Q: Which surface does this antibody Fv cover on its target, a bacterial ferritin-like domain-containing protein?

Target: DMKESLETASVKEAEGNETAEQMVQSVYDDFTVIAEELKNGMDLADEVGDETTGDMLLAIHQNIEKHNWMLKAYLG

Starting Fv: VH: EVQLVQSGGGLVKPGGSLRLSCAASGITSRYYPMSWVRQAPGKGLEWVSVIQGRGTTYYADSVKGRFTISRDNSKNTLYLQMNSLRAEDTAVYYCARSKDLGIFPASFAYWGQGTLVTVSS VL: DIQMTQSPSSLSASVGDRVTITCRASQSILFALNWYQQKPGKAPKLLIYAADDLQSGVPSRFSGSGSETEFTLTISSLHPDDFATYYCQQSFDPSSATFGQGTKVEIK

Predicted structure:
Amino acid sequence: DMKESLETASVKEAEGNETAEQMVQSVYDDFTVIAEELKNGMDLADEVGDETTGDMLLAIHQNIEKHNWMLKAYLG
Amino acid sequence: EVQLVQSGGGLVKPGGSLRLSCAASGITSRYYPMSWVRQAPGKGLEWVSVIQGRGTTYYADSVKGRFTISRDNSKNTLYLQMNSLRAEDTAVYYCARSKDLGIFPASFAYWGQGTLVTVSS
Amino acid sequence: DIQMTQSPSSLSASVGDRVTITCRASQSILFALNWYQQKPGKAPKLLIYAADDLQSGVPSRFSGSGSETEFTLTISSLHPDDFATYYCQQSFDPSSATFGQGTKVEIK
């Protein structure tokens, strides 16, 4: 039921730009979800006193947030 | 809600030492960048030091070698050890915690109430 | 070291005026720029982060714009509560958190 507007007429007209922006937006959204899961994991590591796991999760989180910040810069 | 409650200020002679404390409550401040920012009477804000979530520390050139930032995660408390104090260190000192976990870009959403440090003969 | 320069250093305005404050960075900081408000005797309060994102609880009359080296804080219609000093701060360099010199907004 959702019209195939991406496939019908506008796909060819915006193929290069809209596809790249849609892909970047999708990665940004996924990284945002992953960042929240890492934060939840860090809270759990703190609760159980697992400092090593918490530090590792933080390092991953910092890399994800850095990439997400650059993706946000691309999206404008 | 995160609260930052500061203590440890006062009057000290040049060359003396003082330790400032900043106790966080509400949630853990572990993993978050935390910073000291000072303001001399009638002047603007001057960044002093930061401790990152993984423990890396940085200092403004004006305090490097004299001040040490540290954190005790078991007490949820940030410290600033100030040695070899000078008259130009006279200021209200604020502690601050980042809004988010990332070190890049740190945005300080939570602030302590400020502690006056006076360095004079 | 990234230098942050604000202008003007002070301004006088009336309630209802549109106020614009500019912050210039000595190198590109992309949009890693925060704005703070400070009233006498109080700690700073975060208004805007990432150049144009409004902090929770901040009135919508505050807005930020700009990127790279030129940034603007705008108060669309000045309220009595807005008479304060405003600071920009770069958060691009994780090893320093340089502030601008401040802009004092005074009642005319």
């Amino acid at each position: 039921d959702m019209k195939e507007s991406l496939e019908t007429a506008s796909v060819k007209e915006a193929e290069g730009n809209e596809t790249a922006e849609q892909m970047v937006q999708s990665v940004y959204d996924d990284f945002t979800v992953i960042a929240e899961e890492l934060k939840n994991g860090m809270d759990l590591a703190d609760e159980v006193g697992d400092e090593t796991t918490g530090d590792m999760l933080l390092a991953i989180h910092q890399n994800i947030e850095k990439h997400n910040w650059m993706l946000k810069a691309y999206l404008g | 809600e995160v609260q930052l409650v500061q203590s440890g200020g006062g009057l000290v002679k040049p060359g003396g030492s003082l330790r400032l404390s900043c106790a966080a409550s509400g949630i853990t401040s572990r993993y978050y960048p935390m910073s000291w920012v000072r303001q001399a009477p009638g002047k603007g804000l001057e960044w002093v030091s930061v401790i990152q979530g993984r423990g890396t520390t940085y200092y403004a050139d004006s305090v490097k070698g004299r001040f040490t930032i540290s954190r005790d995660n078991s007490k949820n408390t940030l410290y600033l050890q100030m040695n070899s104090l000078r008259a130009e260190d006279t200021a209200v000192y604020y502690c601050a915690r980042s809004k988010d976990l990332g070190i890049f870009p740190a945005s300080f959403a939570y602030w302590g109430q400020g502690t006056l440090v006076t360095v004079s003969s | 070291d990234i230098q942050m320069t604000q202008s003007p250093s002070s301004l006088s305005a009336s309630v209802g005026d549109r106020v614009t404050i500019t912050c210039r960075a000595s190198q590109s900081i992309l949009f890693a720029l925060n704005w703070y408000q400070q009233k006498p005797g109080k700690a700073p309060k975060l208004l805007i982060y990432a150049a144009d994102d409004l902090q929770s609880g901040v009135p919508s009359r505050f807005s930020g714009s700009g990127s790279e080296t030129e940034f603007t804080l705008t108060i669309s219609s000045l309220h009595p509560d807005d008479f304060a000093t405003y600071y920009c701060q770069q958060s691009f360099d994780p090893s320093s958190a340089t502030f601008g010199q401040g802009t004092k907004v005074e009642i005319k």

A: It covers a helical surface where target M42, L58 and W69 lie among charged residues such as D46, D55 and K72. Numbering runs sequentially along each chain. Every structure here, and every gain, loss or tie, is a computational estimate rather than a measurement.

Q: How does the first round, heavy-chain R54G with light-chain L30I, fare?

A: The calculation is indifferent, so the start remains the running best. In CDR-H2, glycine gives up a salt bridge to target D55 and packing against L58 and A59, but heavy-chain R30 picks up D55, perhaps compensating. In CDR-L1, isoleucine meets target W69 as leucine does.

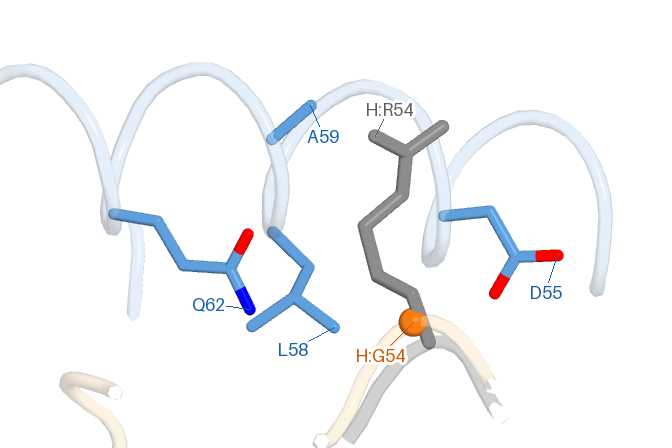
Heavy-chain R54G beside target D55, L58, A59 and Q62, with the old side chain gray, the new orange and the target blue. These views use one predicted model apiece and draw its polar contacts as dashes; some don't hold up in repeat predictions, and the text doesn't count them.

Q: What about heavy-chain G53R with light-chain A32K?

A: The calculation strongly disfavors them. Originally, the CDR-H2 glycine grazes target L58 and the CDR-L1 alanine rests against W69. The variant cannot be placed reliably, so crowding by the long, charged replacements is only a guess.

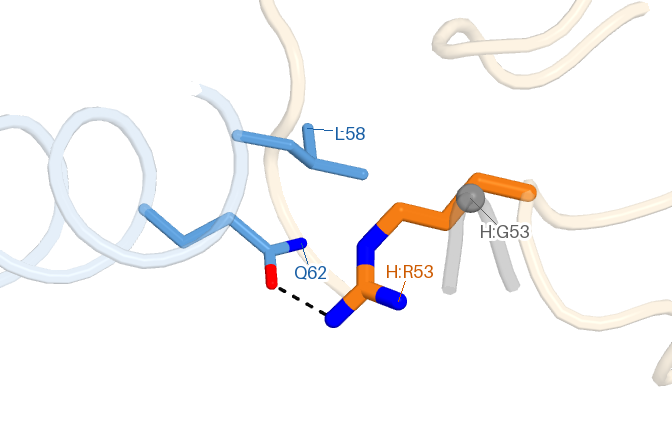
Heavy-chain G53R near target L58 and Q62.

Q: And heavy-chain I103Y with light-chain F92M?

A: They make little difference and are not kept. The CDR-H3 residue stays peripheral, brushing target E65 instead of Q62, while methionine in CDR-L3 preserves phenylalanine's hydrophobic contact with target W69.

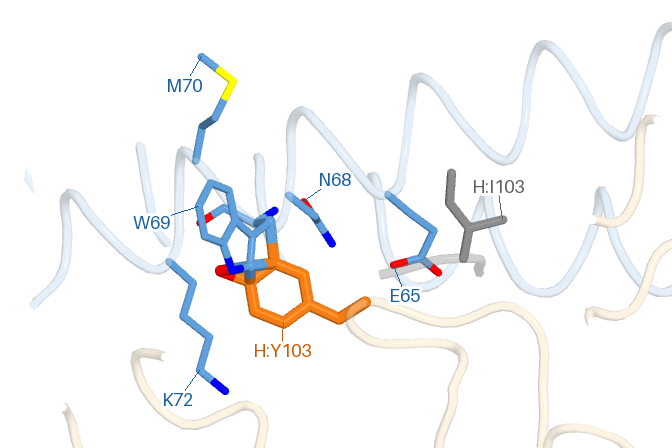
Heavy-chain I103Y near target E65 and W69, with the old binder overlaid on the new pose.

Q: What happens with heavy-chain Y31I and light-chain A32K?

A: This pair is heavily disfavored. The original CDR-H1 tyrosine covers target M42, G54 and L58, but the variant has no dependable placement to compare. Both rounds with light-chain A32K end this way, suggesting that lysine fits poorly beside target W69, though it is not tested alone.

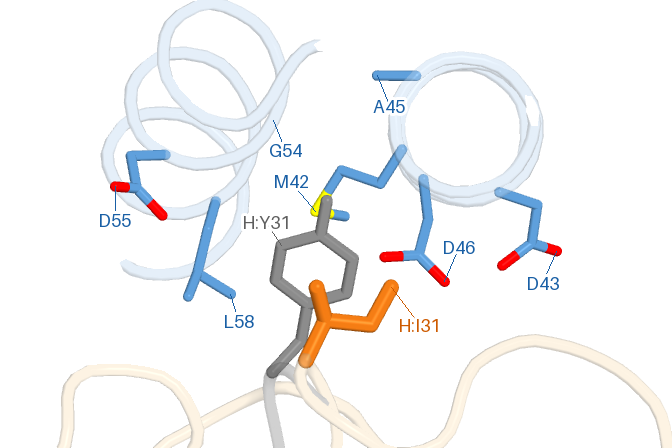
Heavy-chain Y31I near target M42, G54 and L58.

Q: How about heavy-chain F104M with light-chain D53N?

A: This is about even, leaving the start in place. CDR-H3 trades packing against target W69 for a faint touch on K66, and CDR-L2 loses its salt bridge to target K72. Neither contact appears essential here.

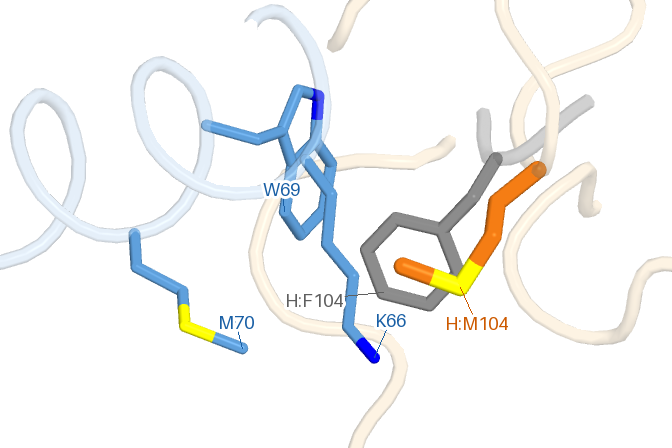
Heavy-chain F104M near target K66, W69 and M70.

Q: What does light-chain L30I/F92Y do?

A: It is neither favored nor disfavored, and is set aside. Isoleucine keeps leucine's contact with target W69, while light-chain positions 92 and 32 lose theirs. Some of the packing around this tryptophan seems dispensable.

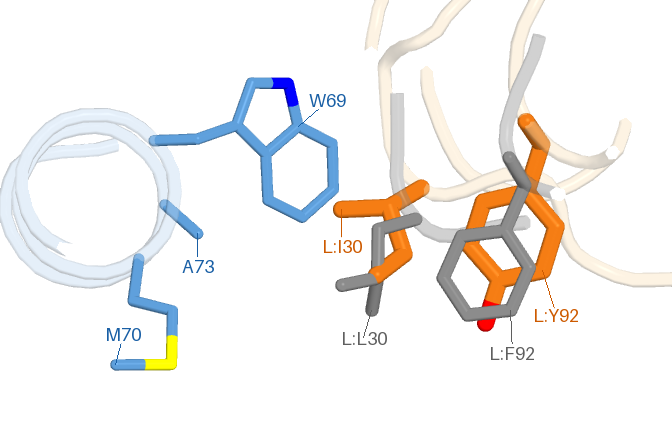
Light-chain L30I/F92Y near target W69, M70 and A73.

Q: And heavy-chain P105G with light-chain F31Y?

A: The calculation favors them, and they enter the running best. Tyrosine retains the ring's packing against target W69, K72 and A73 and adds a hydrogen bond to the W69 backbone. Glycine loses most of proline's contact with W69 but may let CDR-H3 relax. Either substitution could be responsible.

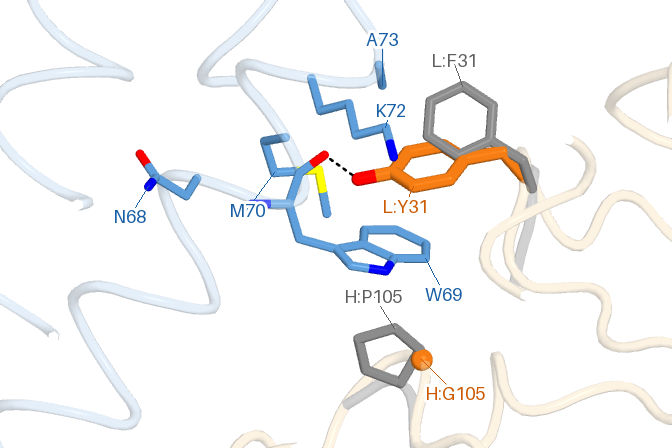
Light-chain F31Y and heavy-chain P105G near target W69, K72 and A73.

Q: What comes of light-chain Y31F/D53T?

A: It ties with the running best, which stays. The hydrogen bond to target W69 and the salt bridge to K72 both disappear, while the ring's packing remains. This hints that the previous gain owes more to heavy-chain P105G than to the hydroxyl.

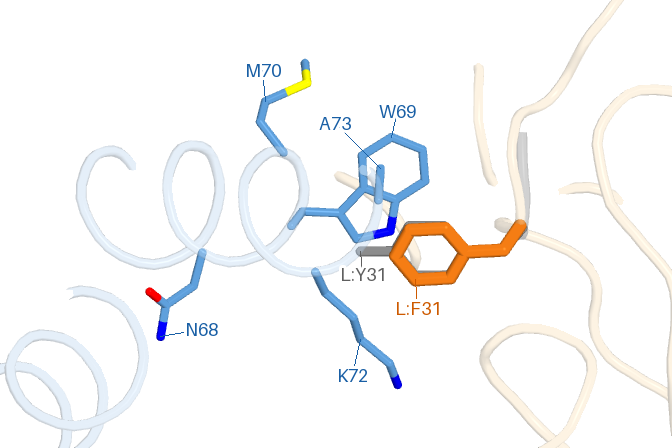
Light-chain Y31F beside target W69, K72 and A73.

Q: How do heavy-chain I103T and light-chain L30F compare?

A: They are disfavored. Threonine skims target Q62 just as isoleucine does. Leucine reaches both target W69 and M70, whereas phenylalanine meets only W69, so a poorer fit there may contribute.

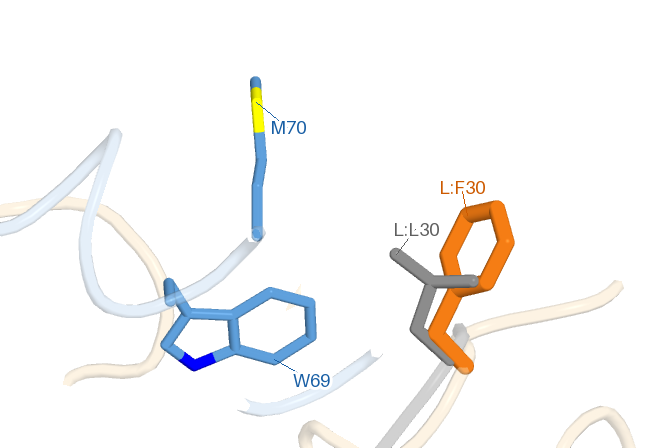
Light-chain L30F beside target W69 and M70.

Q: What about heavy-chain G105L with light-chain L30I?

A: The calculation disfavors the pair. Leucine packs against target W69, which glycine only grazes, and heavy-chain L101 gains target L58, while isoleucine loses M70. Since light-chain L30I appears in earlier neutral rounds, losing glycine's flexibility is a plausible cost, though the contacts do not settle it.

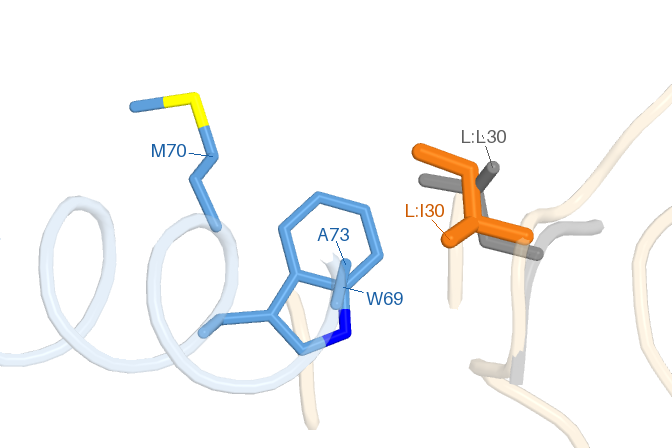
Light-chain L30I near target W69, M70 and A73.

Q: And light-chain Y31R/A32V?

A: This variant is disfavored. Valine retains alanine's contact with target W69, but arginine loses tyrosine's hydrogen bond and its close fit against W69, K72 and A73. A flexible positive side chain near K72 probably replaces a flat ring poorly.

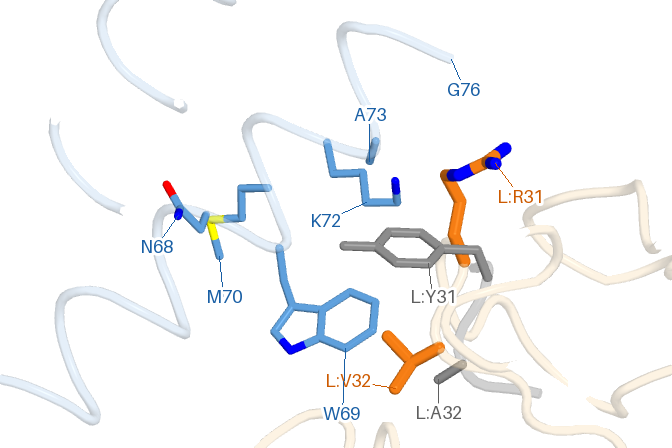
Light-chain Y31R/A32V near target W69, K72, A73 and G76.

Q: What does heavy-chain R54L/G102R do?

A: It is favored by the calculation and becomes the running best. Where glycine has no stable contact, heavy-chain R102 forms a salt bridge with target E65. Heavy-chain L54 lies against target D55, L58 and A59, surrendering arginine's salt bridge, and heavy-chain R30 switches its own from E51 to D55. Heavy-chain Y31 also gains a hydrogen bond to the target M42 backbone, and heavy-chain L101 reaches L58. Pairing with E65 while still satisfying D55 may explain the gain, but neither substitution is isolated.

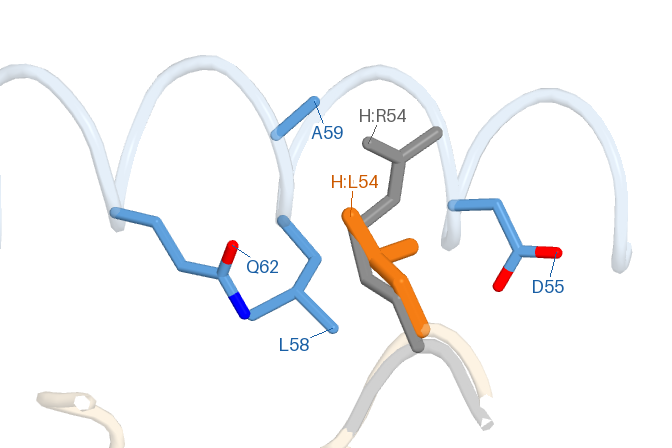
Heavy-chain R54L beside target D55, L58, A59 and Q62.

Q: How does heavy-chain L54F/F104W fare?

A: The calculation disfavors it by a wide margin. Phenylalanine adds target Q62 to leucine's contacts, and tryptophan reaches W69 as well as K66. However, heavy-chain Y31 loses its hydrogen bond and heavy-chain L101 loses target L58, suggesting that the larger rings unseat their neighbors.

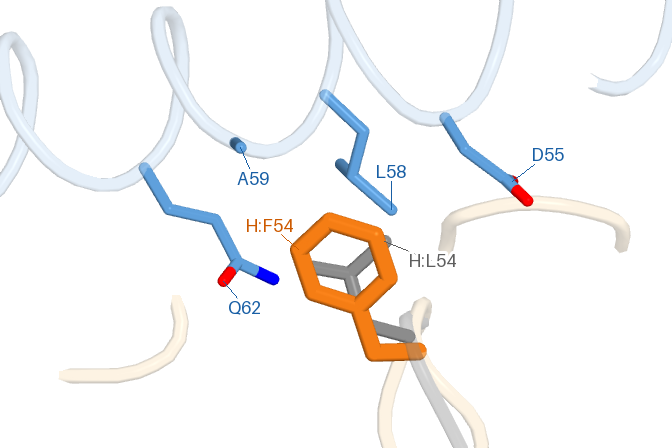
Heavy-chain L54F beside target D55, L58, A59 and Q62.

Q: And heavy-chain F104L with light-chain Y31F?

A: These are favored, and both are carried forward. Leucine sits against target W69, whereas its predecessor lies on K66. The light-chain ring keeps its packing without the hydrogen bond. Heavy-chain R102 gains target W69, heavy-chain R30 hydrogen-bonds to the E51 backbone, and light-chain L30 reaches M70. The smaller leucine may let the loops settle, given that light-chain Y31F is also part of an earlier tie.

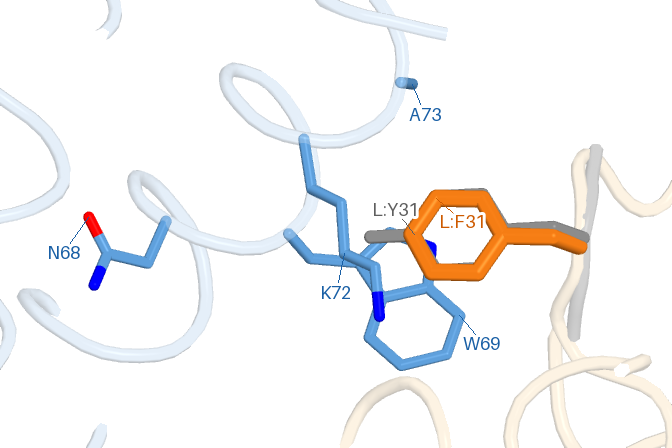
Light-chain Y31F near target N68, W69, K72 and A73.

Q: What about heavy-chain L101Y/L104W?

A: It comes out disfavored. Tyrosine keeps leucine's contacts with target K39, M42, L58 and H61, but tryptophan lies on K66 instead of W69. Around target W69, heavy-chain R102 and light-chain A50 lose contact as light-chain L30 and F92 gain it. Added bulk may force this rearrangement.

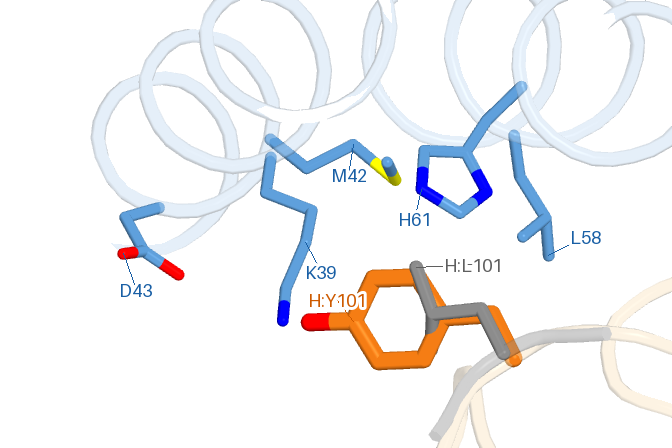
Heavy-chain L101Y beside target K39, M42, L58 and H61.

Q: What comes of heavy-chain L101G/L104F?

A: The calculation sharply disfavors it. Glycine makes backbone hydrogen bonds to target H61 and Q62 but forfeits leucine's broad packing, and phenylalanine only brushes W69. Heavy-chain Y31 also loses its hydrogen bond. The new polar contacts apparently cannot replace the lost hydrophobic ones.

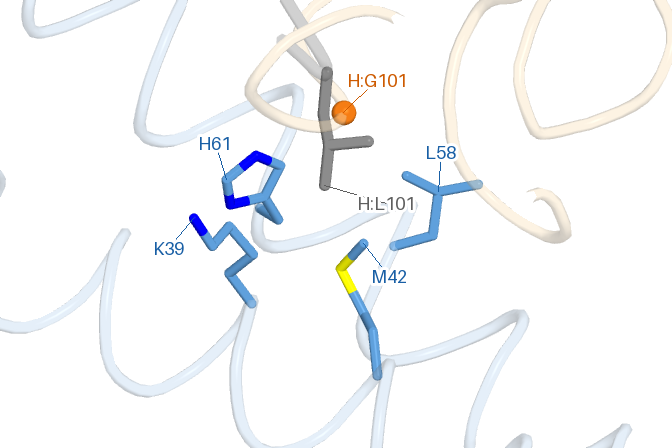
Heavy-chain L101G beside target K39, M42, L58 and H61.

Q: How about heavy-chain Y31V with light-chain L30F?

A: They are strongly disfavored. Valine still meets target M42 and L58 but loses G54 and the backbone hydrogen bond, presumably for lack of reach and a hydroxyl. Phenylalanine contacts target W69 instead of M70, while heavy-chain R102 and light-chain A50 lose W69. Both substitutions may contribute.

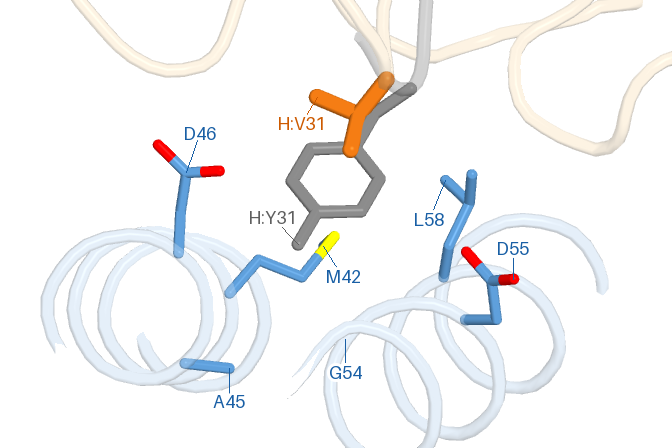
Heavy-chain Y31V near target M42, G54 and L58.

Q: And heavy-chain L54T with light-chain F31M?

A: The calculation greatly disfavors this pair. Threonine only skims target L58 and Q62, where leucine rests on D55, L58 and A59. Methionine keeps just a trace of the ring's contact with target W69 and none with K72 or A73. Thinner packing at two separate patches is the likely cost.

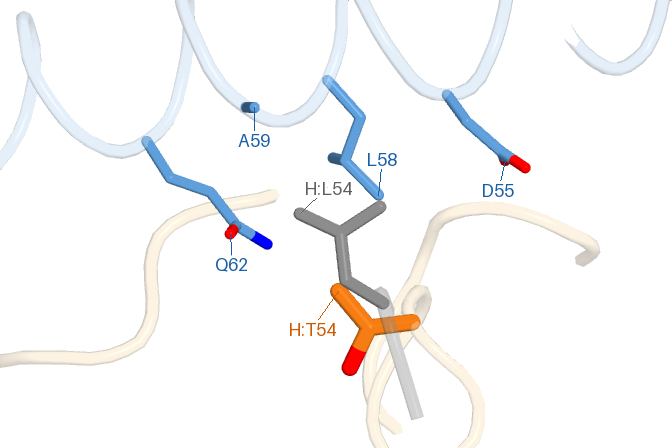
Heavy-chain L54T beside target D55, L58, A59 and Q62.

Q: Which design is best overall?

A: It carries heavy-chain R54L/G102R/F104L/P105G, with the light chain back at its starting sequence. The calculation strongly favors it over the start, although confidence in its predicted interface is moderate.

Final Fv: VH: EVQLVQSGGGLVKPGGSLRLSCAASGITSRYYPMSWVRQAPGKGLEWVSVIQGLGTTYYADSVKGRFTISRDNSKNTLYLQMNSLRAEDTAVYYCARSKDLRILGASFAYWGQGTLVTVSS VL: DIQMTQSPSSLSASVGDRVTITCRASQSILFALNWYQQKPGKAPKLLIYAADDLQSGVPSRFSGSGSETEFTLTISSLHPDDFATYYCQQSFDPSSATFGQGTKVEIK

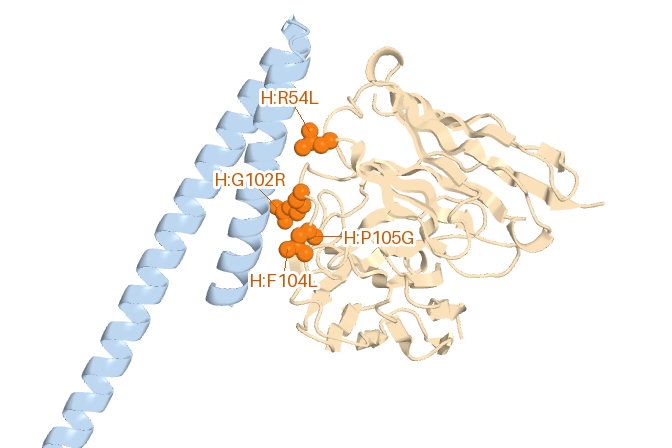
The final complex, with the target pale blue, the binder pale orange and side chains that differ from the start as orange spheres.

Q: What does this target want from a binder?

A: The predictions favor covering two hydrophobic patches and pairing the acidic residues nearby. Around target M42 and L58, they prefer tyrosine at heavy-chain 31 and leucines at heavy-chain 54 and 101. Around target W69, they prefer an aromatic ring at light-chain 31, a small alanine at light-chain 32, leucines at light-chain 30 and heavy-chain 104, and glycine at heavy-chain 105. Heavy-chain R30 pairs with target D46 and D55, and heavy-chain R102 with E65.

The predictions argue against losing either ring at position 31, stripping heavy-chain L101, or placing lysine at light-chain 32, phenylalanine at light-chain 30 or tryptophan at heavy-chain 104. Because the substitutions come in pairs, each single-position preference remains an inference.